# Fitting an antibody to a charged helical surface

How do you bind a surface where positive and negative charges sit side by side? A side chain that attracts one residue may repel its neighbour, and burying either means stripping away water. That is our problem on a DUF1844 domain-containing protein from Myxococcia. Every structure and binding change here is computed, not measured.

Here is the target: MKTEDKTNSNDSFPADEIPGINFSAFIFSLSHTANMQLEEAQNGGESGKAQLILAKQTIEILEMLKEKTQGNLERDEEKMLASLLFDLRMRFVEAKKKCI

And here is our starting antibody Fv: VH: QVQLQQSGTELKKPGASVKISCKATGYIFTVDPIEWIKQRPGHGLEWIGEIDPLDNLKNYNENFKGKATFTANTSSNTVYMQLSSLTSEDSAVYYCARLDFETDNTYWGQGTLVTVSA VL: DIVMTQSQKFMSTSVGDRVSVTCKASQNVSDDLAWYQEKPGQSPKTLIYSATTRNSGVPDRFTGSASGTDFTLTITNVQSEDLAEYFCQQIRRKPYTFGGGTKLEIK

Backbone model:
């Protein structure tokens, strides 16, 4: 990928052209994973119970991140993490009801 | 209407401790952290720290570690700040405040005067 | 820690005047800045949040503005009830630090 006006890069694929991850993108990807697991949990049975367990583990990872990062997040990051956790906890309760 | 109701004025001797309460009404108590702020004449406003009532996580300004301790009681929608080993430098008005995650608006309590004298 | 500087400790003005209270952040705080009004004998109340958003019930003669790390609270048509101390606070990164305050006197 090369443009006439804005590229000083060589013909190879430089590492700095790969989009970097930031904290917000990371926690969003975890929340998306948990939401997919919660959707699959609605199918019930042993497969649904397994997905529910995986979703709970993903939510626990986000909770651990909140604890480990406390005091170190910028305002936007803190608000996003709080919002994602709130939504996931509510969806977990709903998914658990349907799995029984 | 959002309201933060703090406990009343405290008169204490040096070396004692004090526990200030802050009862929240008019919103879902666990959706936002509660901030604590110190106001001493001539020293402006100082952020003491915060408590998130949802998961009981706390963040303290370094200047107040060992001085302030936060707790919460979700069944009564109340947060508490305890100040230990009181000195005259702890004489101040203390505020609790709700910092709304959604809007970044801040809702202030009425303040609690703590006076430390022999 | 992010230092918030209000360089004017005192300002004196007259009813009907325009006054600007300034606040400078030591680093970028985006729009994560609030302005508070503390009238004598009362607790602080929020005038402006998110640098420019006026709180409910605040007269439109109070305006918040920002340029980089420089923040301004402008009061037009100053009224006698505007006698207060004005504080800025950043909520970008903890600790959420305050400016030193500006006392506005009405002649």
């Amino acid at each position: 990928m090369k443009t006439e006006d804005k590229t000083n890069s060589n013909d190879s694929f430089p590492a700095d052209e790969i989009p970097g991850i930031n904290f917000s993108a990371f926690i969003f990807s975890l929340s998306h994973t948990a939401n997919m697991q919660l959707e699959e949990a609605q199918n019930g049975g042993e497969s649904g119970k397994a997905q529910l367990i995986l979703a709970k583990q993903t939510i626990e990872i986000l909770e651990m991140l909140k604890e480990k990062t406390q005091g170190n997040l910028e305002r936007d990051e803190e608000k996003m993490l709080a919002s994602l956790l709130f939504d996931l906890r509510m969806r977990f309760v709903e998914a658990k009801k349907k799995c029984i | 209407q959002v309201q933060l109701q703090q406990s009343g004025t405290e008169l204490k001797k040096p070396g004692a401790s004090v526990k200030i309460s802050c009862k929240a009404t008019g919103y879902i108590f666990t959706v936002d952290p509660i901030e604590w702020i110190k106001q001493r004449p001539g020293h402006g406003l100082e952020w003491i720290g915060e408590i998130d009532p949802l998961d009981n996580l706390k963040n303290y300004n370094e200047n107040f570690k060992g001085k302030a301790t936060f707790t919460a009681n979700t069944s009564s929608n109340t947060v508490y700040m305890q100040l230990s080993s009181l000195t005259s430098e702890d004489s101040a008005v203390y505020y609790c405040a709700r910092l709304d995650f959604e809007t970044d608006n801040t809702y202030w309590g009425q303040g609690t005067l703590v006076t430390v004298s022999a | 820690d992010i230092v918030m500087t209000q360089s004017q400790k005192f300002m004196s003005t007259s009813v009907g005047d325009r006054v600007s209270v300034t606040c400078k952040a030591s680093q970028n705080v985006s729009d994560d800045l609030a302005w508070y009004q503390e009238k004598p004998g009362q607790s602080p109340k929020t005038l402006i949040y998110s640098a420019t958003t006026r709180n409910s019930g605040v007269p439109d003669r109070f305006t918040g503005s920002a340029s980089g790390t420089d923040f301004t609270l402008t009061i037009t048509n100053v009224q006698s009830e505007d006698l207060a101390e004005y504080f800025c606070q950043q909520i970008r990164r903890k600790p959420y630090t305050f400016g030193g305050g500006t006392k506005l006197e009405i002649k």

H: and L: mark the heavy and light chains, and target residues have no prefix. Numbering runs sequentially along each chain.

At the outset, CDR-H2 meets Lys66 and Glu67 on a target helix. CDR-L3 reaches the following loop around Glu74, and CDR-H3 lies against the next helix, from Arg75 to Ala82. Each design edits the current lead, initially this antibody, and we keep its edits only if predicted binding improves.

## 1. L:I91W + L:K94Y

With L:I91W + L:K94Y, predicted binding is far weaker. In CDR-L3, L:Ile91 rests against Arg75, while L:Lys94 touches Gly71 and pairs with Glu78. The variant cannot be placed reliably, so added bulk and lost charge are only suspects.

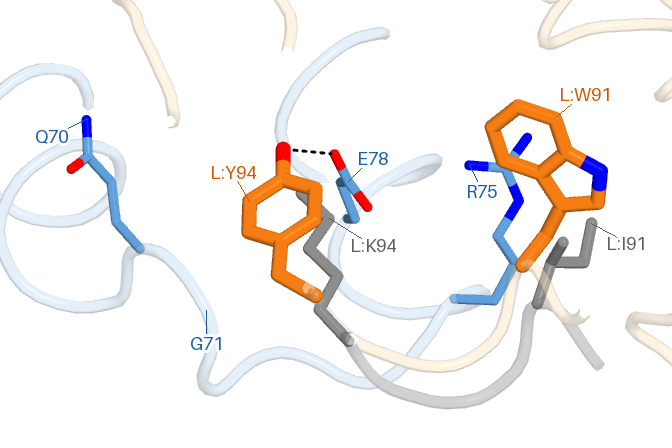
L:K94Y and L:I91W near Gln70, Gly71, Arg75 and Glu78, with old side chains gray, new ones orange and target residues blue. Only one of the repeated predictions is pictured each time, with dashes for its possible hydrogen bonds; the description keeps to bonds found in a majority of the models.

## 2. H:E102K + L:R92K

H:E102K + L:R92K is predicted to bind better and becomes the current lead. L:Lys92 keeps the arginine's salt bridge to Glu74 and backbone hydrogen bond to Arg75, but loses Asp76, and L:Lys94 slips off Gly71. In CDR-H3, H:102 only grazes Lys79, before and after. These contacts don't explain the gain.

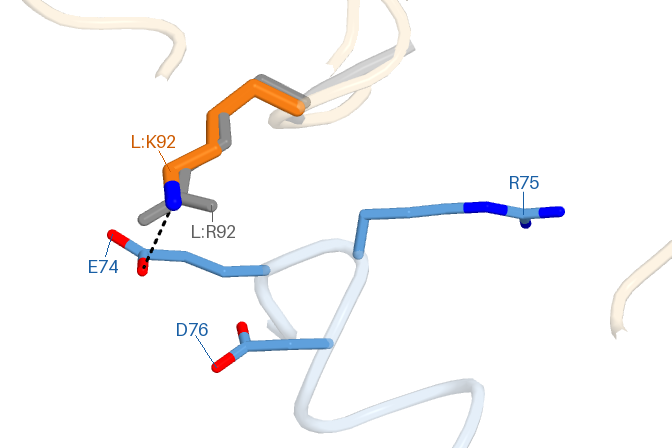
L:R92K beside Glu74, Arg75 and Asp76.

## 3. H:N59Q + H:L99Q + H:D100R + L:R93H

The modelled interface deteriorates sharply with H:N59Q + H:L99Q + H:D100R + L:R93H. In the current lead, H:Asn59 is peripheral, but H:Leu99 and H:Asp100 engage Arg75, and L:Arg93 pairs with Glu74. An arginine near Arg75 might be repelled, though without a trustworthy structure we cannot single out any edit.

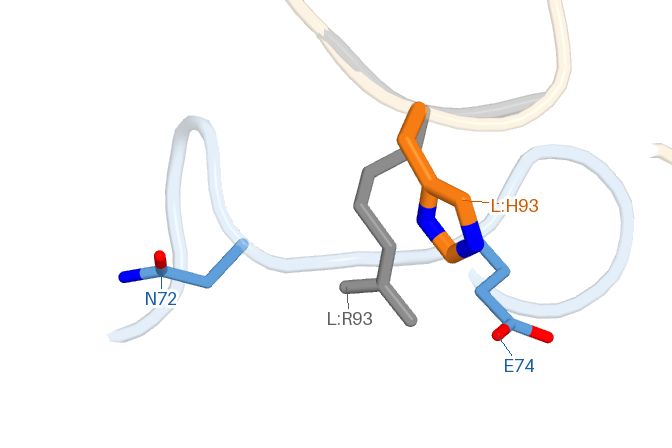
L:R93H laid onto the earlier design's pose, near Asn72 and Glu74.

## 4. H:D55E + L:K92T

H:D55E + L:K92T is predicted to bind much worse. H:Glu55 still pairs with Lys66, but H:Asp52 loses that partner, and H:Leu57 leaves Lys66 and Glu67. Perhaps the longer acid unsettles CDR-H2. Meanwhile, L:Thr92 keeps the backbone bond but gives up Glu74, and L:Asp32 sits near the like-charged Asp76.

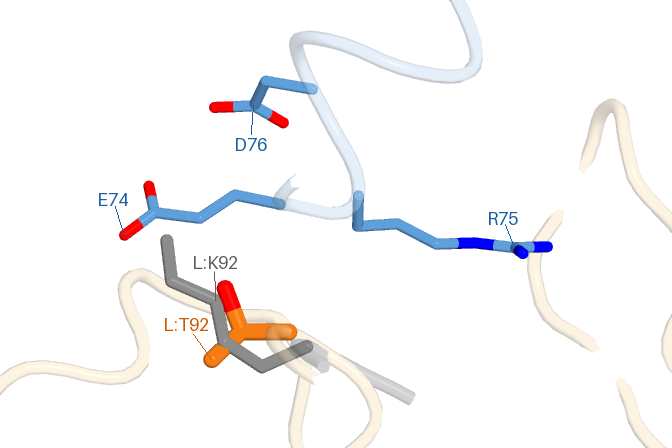
L:K92T with Glu74, Arg75 and Asp76.

## 5. H:F101Q + L:K92Y

Make H:F101Q + L:K92Y, and predicted binding is weaker. H:Phe101 lies across Arg75, Glu78, Lys79 and Ala82, which glutamine merely brushes. L:Tyr92 trades the Glu74 salt bridge for a hydrogen bond, and L:Asp32 again approaches Asp76. Poorer packing and poorer charge pairing could both contribute.

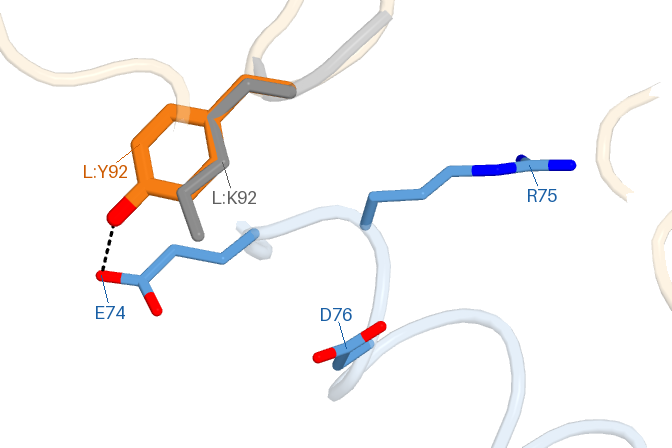
L:K92Y near Glu74, Arg75 and Asp76.

## 6. H:D55N + H:L57A + H:L99P + H:D100Q

For H:D55N + H:L57A + H:L99P + H:D100Q, predicted binding is far weaker. The original residues hold Lys66 and Glu67 from CDR-H2 and Arg75 from CDR-H3. No dependable arrangement emerges for their replacements. Removing charge, trimming a leucine and constraining the backbone with proline may disturb both loops at once.

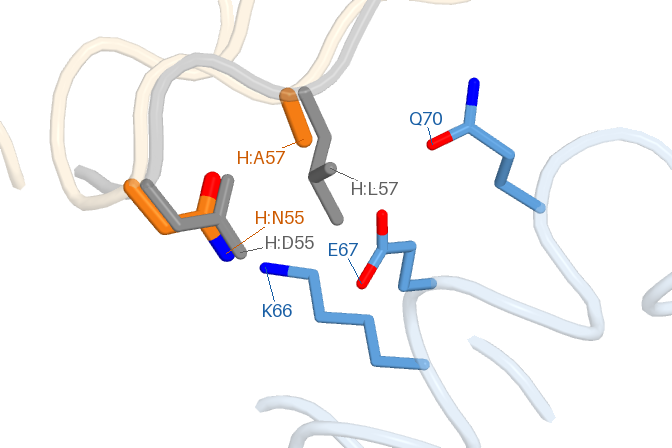
H:L57A and H:D55N overlaid on the earlier design's pose, with Lys66, Glu67 and Gln70.

## 7. H:D55N + L:K92R

With H:D55N + L:K92R, the modelled interface deteriorates badly. Neutral H:Asn55 cannot form the salt bridge to Lys66, and H:Leu57 loses that lysine too. L:Arg92 regains Asp76, and H:Val31 picks up Phe86, but these additions apparently fail to compensate.

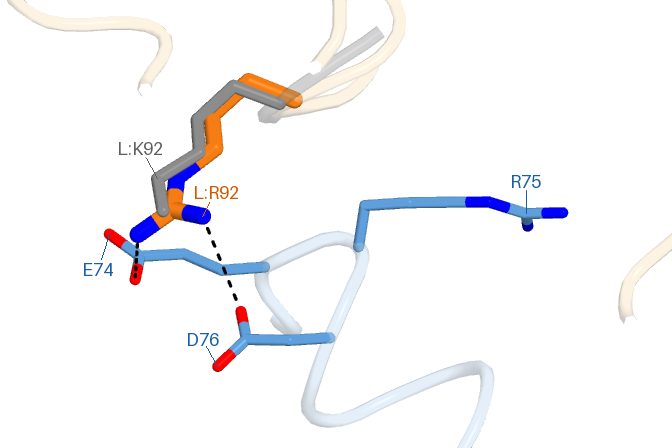
L:K92R alongside Glu74, Arg75 and Asp76.

## 8. H:F101L

H:F101L makes predicted binding stronger, so we carry it forward. Leucine stays against Glu78 and Lys79 while giving up the ring's contacts with Arg75 and Ala82. Why would less contact help? Charged side chains have nonpolar stems, and leucine may fit these more comfortably, although the contacts alone don't establish that.

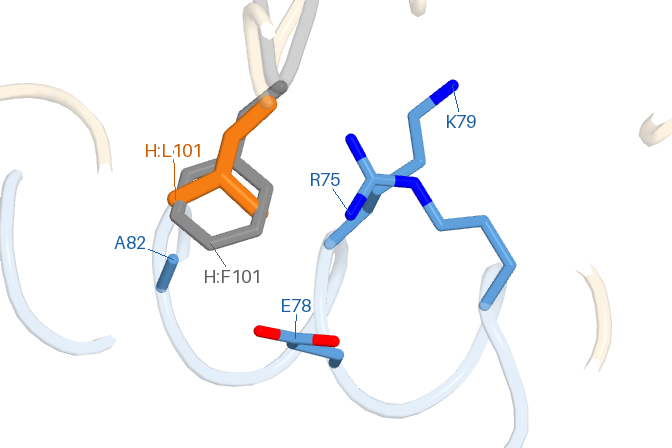
H:F101L among Arg75, Glu78, Lys79 and Ala82.

## 9. L:Y96E

L:Y96E leaves predicted binding about the same, and the current lead stays. The CDR-L3 tyrosine's hydrogen bond to Glu78 disappears, and glutamate finds no lasting partner. L:Lys94 also nears the like-charged Arg75, and H:Leu57 loses a contact with Gln70. That hydrogen bond therefore looks dispensable.

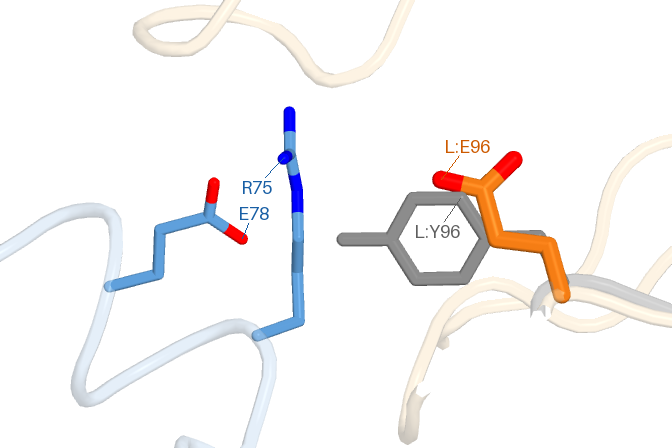
L:Y96E with Arg75 and Glu78.

## 10. H:L101E + L:K94L

H:L101E + L:K94L is predicted to bind far worse. Notice that both original residues meet Glu78, the leucine by packing and the lysine by a salt bridge. The variant's placement is uncertain, but adding an acid there while removing a positive partner plausibly creates repulsion.

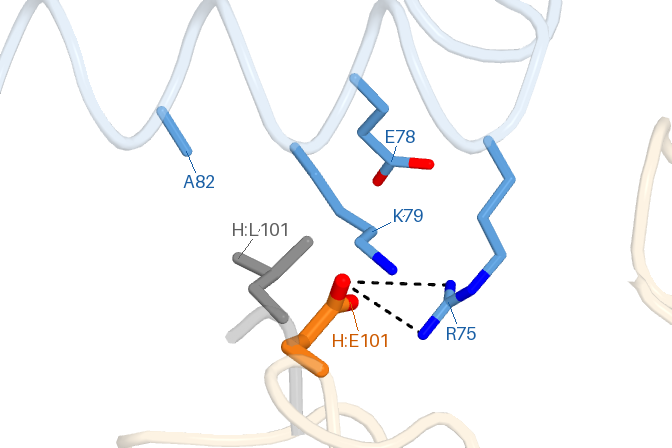
H:L101E near Arg75, Glu78, Lys79 and Ala82.

## 11. H:D52A + H:L101V

After H:D52A + H:L101V, predicted binding is much weaker. Alanine removes the salt bridge from H:52 to Lys66, and the shorter valine reaches Lys79 but no longer Glu78. H:Asp100 loses its backbone hydrogen bond to Arg75. A new pairing of H:Asp55 with Arg89 seems too little to offset all this.

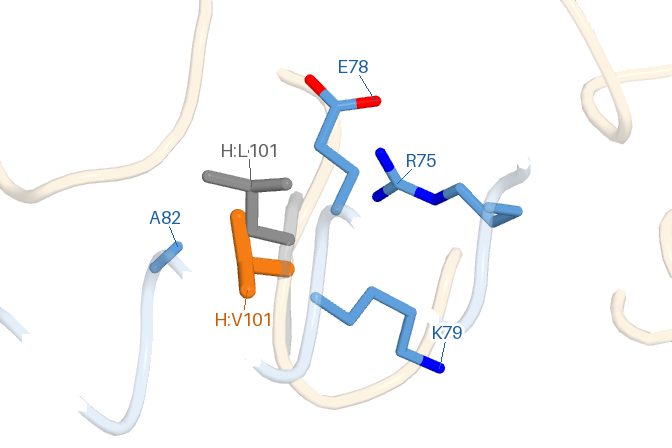
H:L101V beside Arg75, Glu78, Lys79 and Ala82.

## 12. L:D31N

With L:D31N, predicted binding is essentially unchanged, so we keep the current lead. Neither aspartate nor asparagine at this CDR-L1 position touches the target consistently, which probably explains why its charge matters so little.

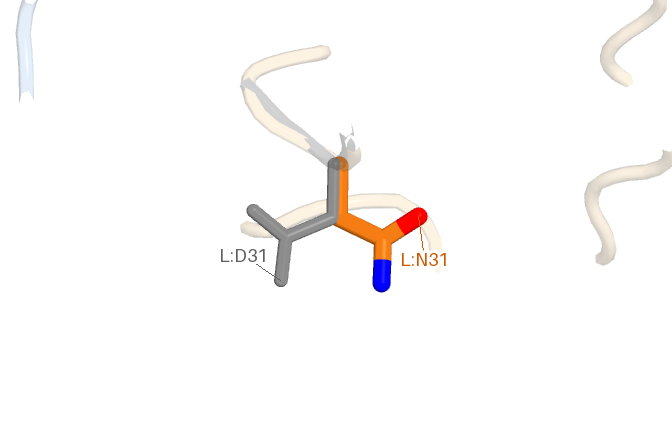
L:D31N, with no target residue close enough to draw.

## 13. H:L101E

H:L101E alone is predicted to bind far worse. Glutamate gains a salt bridge to Arg75, but sacrifices leucine's packing against Glu78 and Lys79 and puts negative charge beside Glu78. Here is our opening problem: attraction to one residue seems outweighed by repulsion from another and the loss of nonpolar contact.

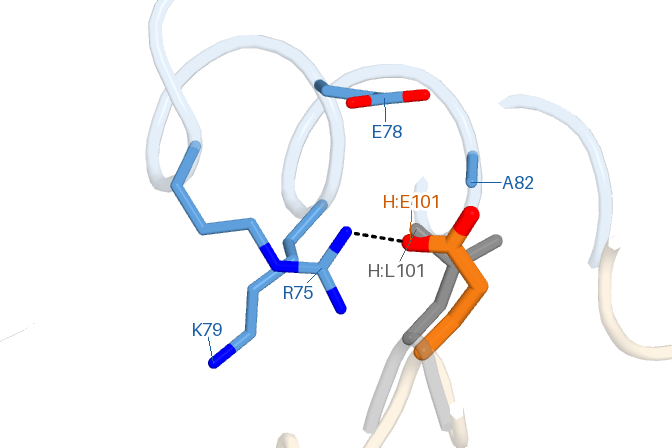
H:L101E among Arg75, Glu78, Lys79 and Ala82.

## 14. H:L57M + H:L99N

Under H:L57M + H:L99N, the modelled interface deteriorates. Methionine preserves the contacts with Lys66, Glu67 and Gln70. H:Asn99 replaces packing against Arg75 with a hydrogen bond, and L:Tyr96 also bonds to that arginine. Arg75 may prefer a nonpolar neighbour here, though methionine could share the cost.

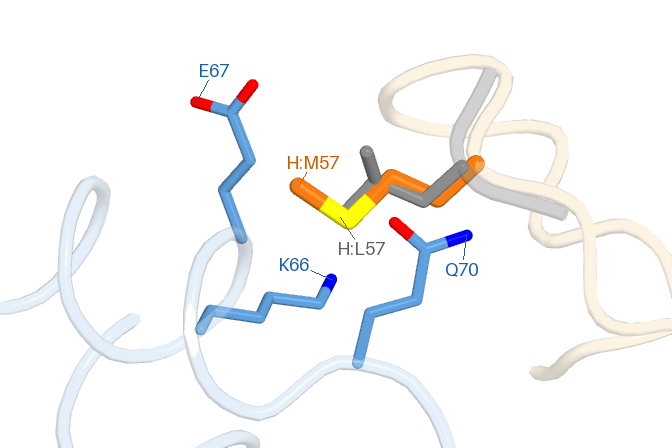
H:L57M against Lys66, Glu67 and Gln70.

## 15. H:D55N

H:D55N by itself gives weaker predicted binding. Aspartate forms a salt bridge with Lys66, whereas asparagine only skims Lys66 and Arg89. Because the side chains are nearly the same shape, this comparison points to the charge as what matters.

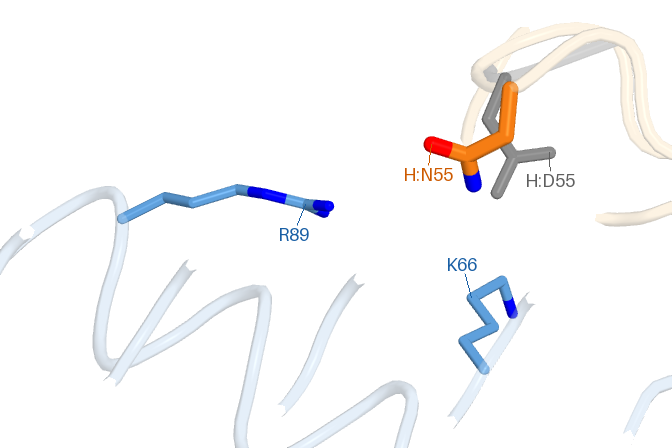
H:D55N near Lys66 and Arg89.

## 16. H:L99E + L:K94T

With H:L99E + L:K94T, the modelled interface deteriorates severely. H:Glu99 swaps packing against Arg75 for a salt bridge, while H:Asp100 loses its backbone bond there. L:Thr94 hydrogen-bonds to the Gly71 backbone but abandons Glu78. The new polar contacts seem poor substitutes, though we cannot separate the edits.

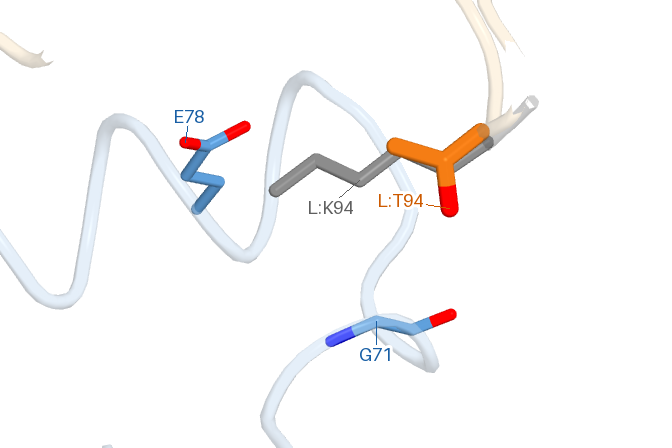
L:K94T beside Gly71 and Glu78.

## 17. H:D100S + L:S30K + L:D31N + L:Y96P

H:D100S + L:S30K + L:D31N + L:Y96P is predicted to bind better and becomes the current lead. From CDR-L1, L:Lys30 forms a salt bridge with Asp76, where serine had no stable contact. H:Ser100 retains the backbone bond to Arg75, L:Asn31 remains unengaged, L:Pro96 drops the Glu78 hydrogen bond, and H:Leu57 leaves Gln70. The new charge pair is a tempting explanation, but no design isolates it.

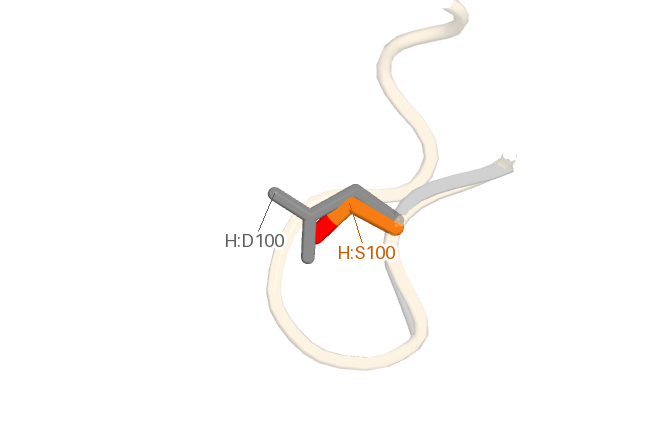
H:D100S, with no target residue near enough to show.

## What the target asks of a binder

Design 17 is the best overall, predicted to bind far better than the start. It carries H:D100S + H:F101L + H:E102K + L:S30K + L:D31N + L:R92K + L:Y96P.

Its sequence is: VH: QVQLQQSGTELKKPGASVKISCKATGYIFTVDPIEWIKQRPGHGLEWIGEIDPLDNLKNYNENFKGKATFTANTSSNTVYMQLSSLTSEDSAVYYCARLSLKTDNTYWGQGTLVTVSA VL: DIVMTQSQKFMSTSVGDRVSVTCKASQNVKNDLAWYQEKPGQSPKTLIYSATTRNSGVPDRFTGSASGTDFTLTITNVQSEDLAEYFCQQIKRKPPTFGGGTKLEIK

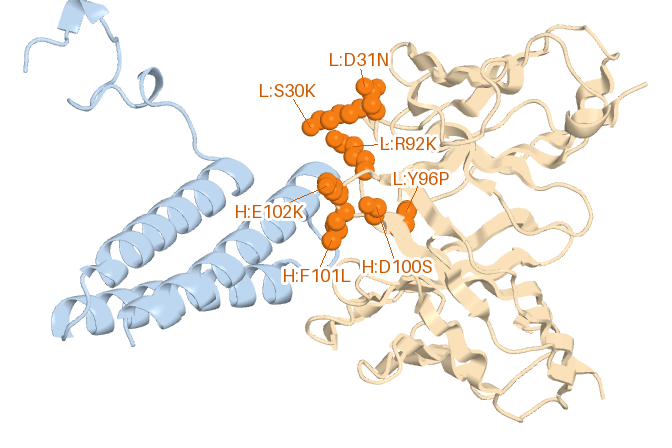
The final complex, with the target pale blue, the binder pale orange and side chains that differ from the start as orange spheres.

So what do the predictions favor? First, charges matched locally: aspartates at H:52 and H:55 for Lys66, and H:Asp104 for Arg75 and Lys79. On the acidic side, the best design pairs L:Lys92 and L:Arg93 with Glu74, L:Lys30 with Asp76, and L:Lys94 with Glu78.

Second, they favor aliphatic side chains against the stems of charged residues: H:Leu57 on Lys66 and Glu67, H:Leu99 and L:Ile91 on Arg75, and H:Leu101 on Glu78 and Lys79. Backbone hydrogen bonds from H:100 and L:92 also hold Arg75, while L:31 and L:96 tolerate change.

The clearest things to avoid are an acid at H:101 and the loss of charge at H:55. Combined edits also caution against polar residues at H:99 and against replacing H:Asp52 or L:Lys94. On this surface, the predictions favor adding a salt bridge only where the nonpolar packing survives.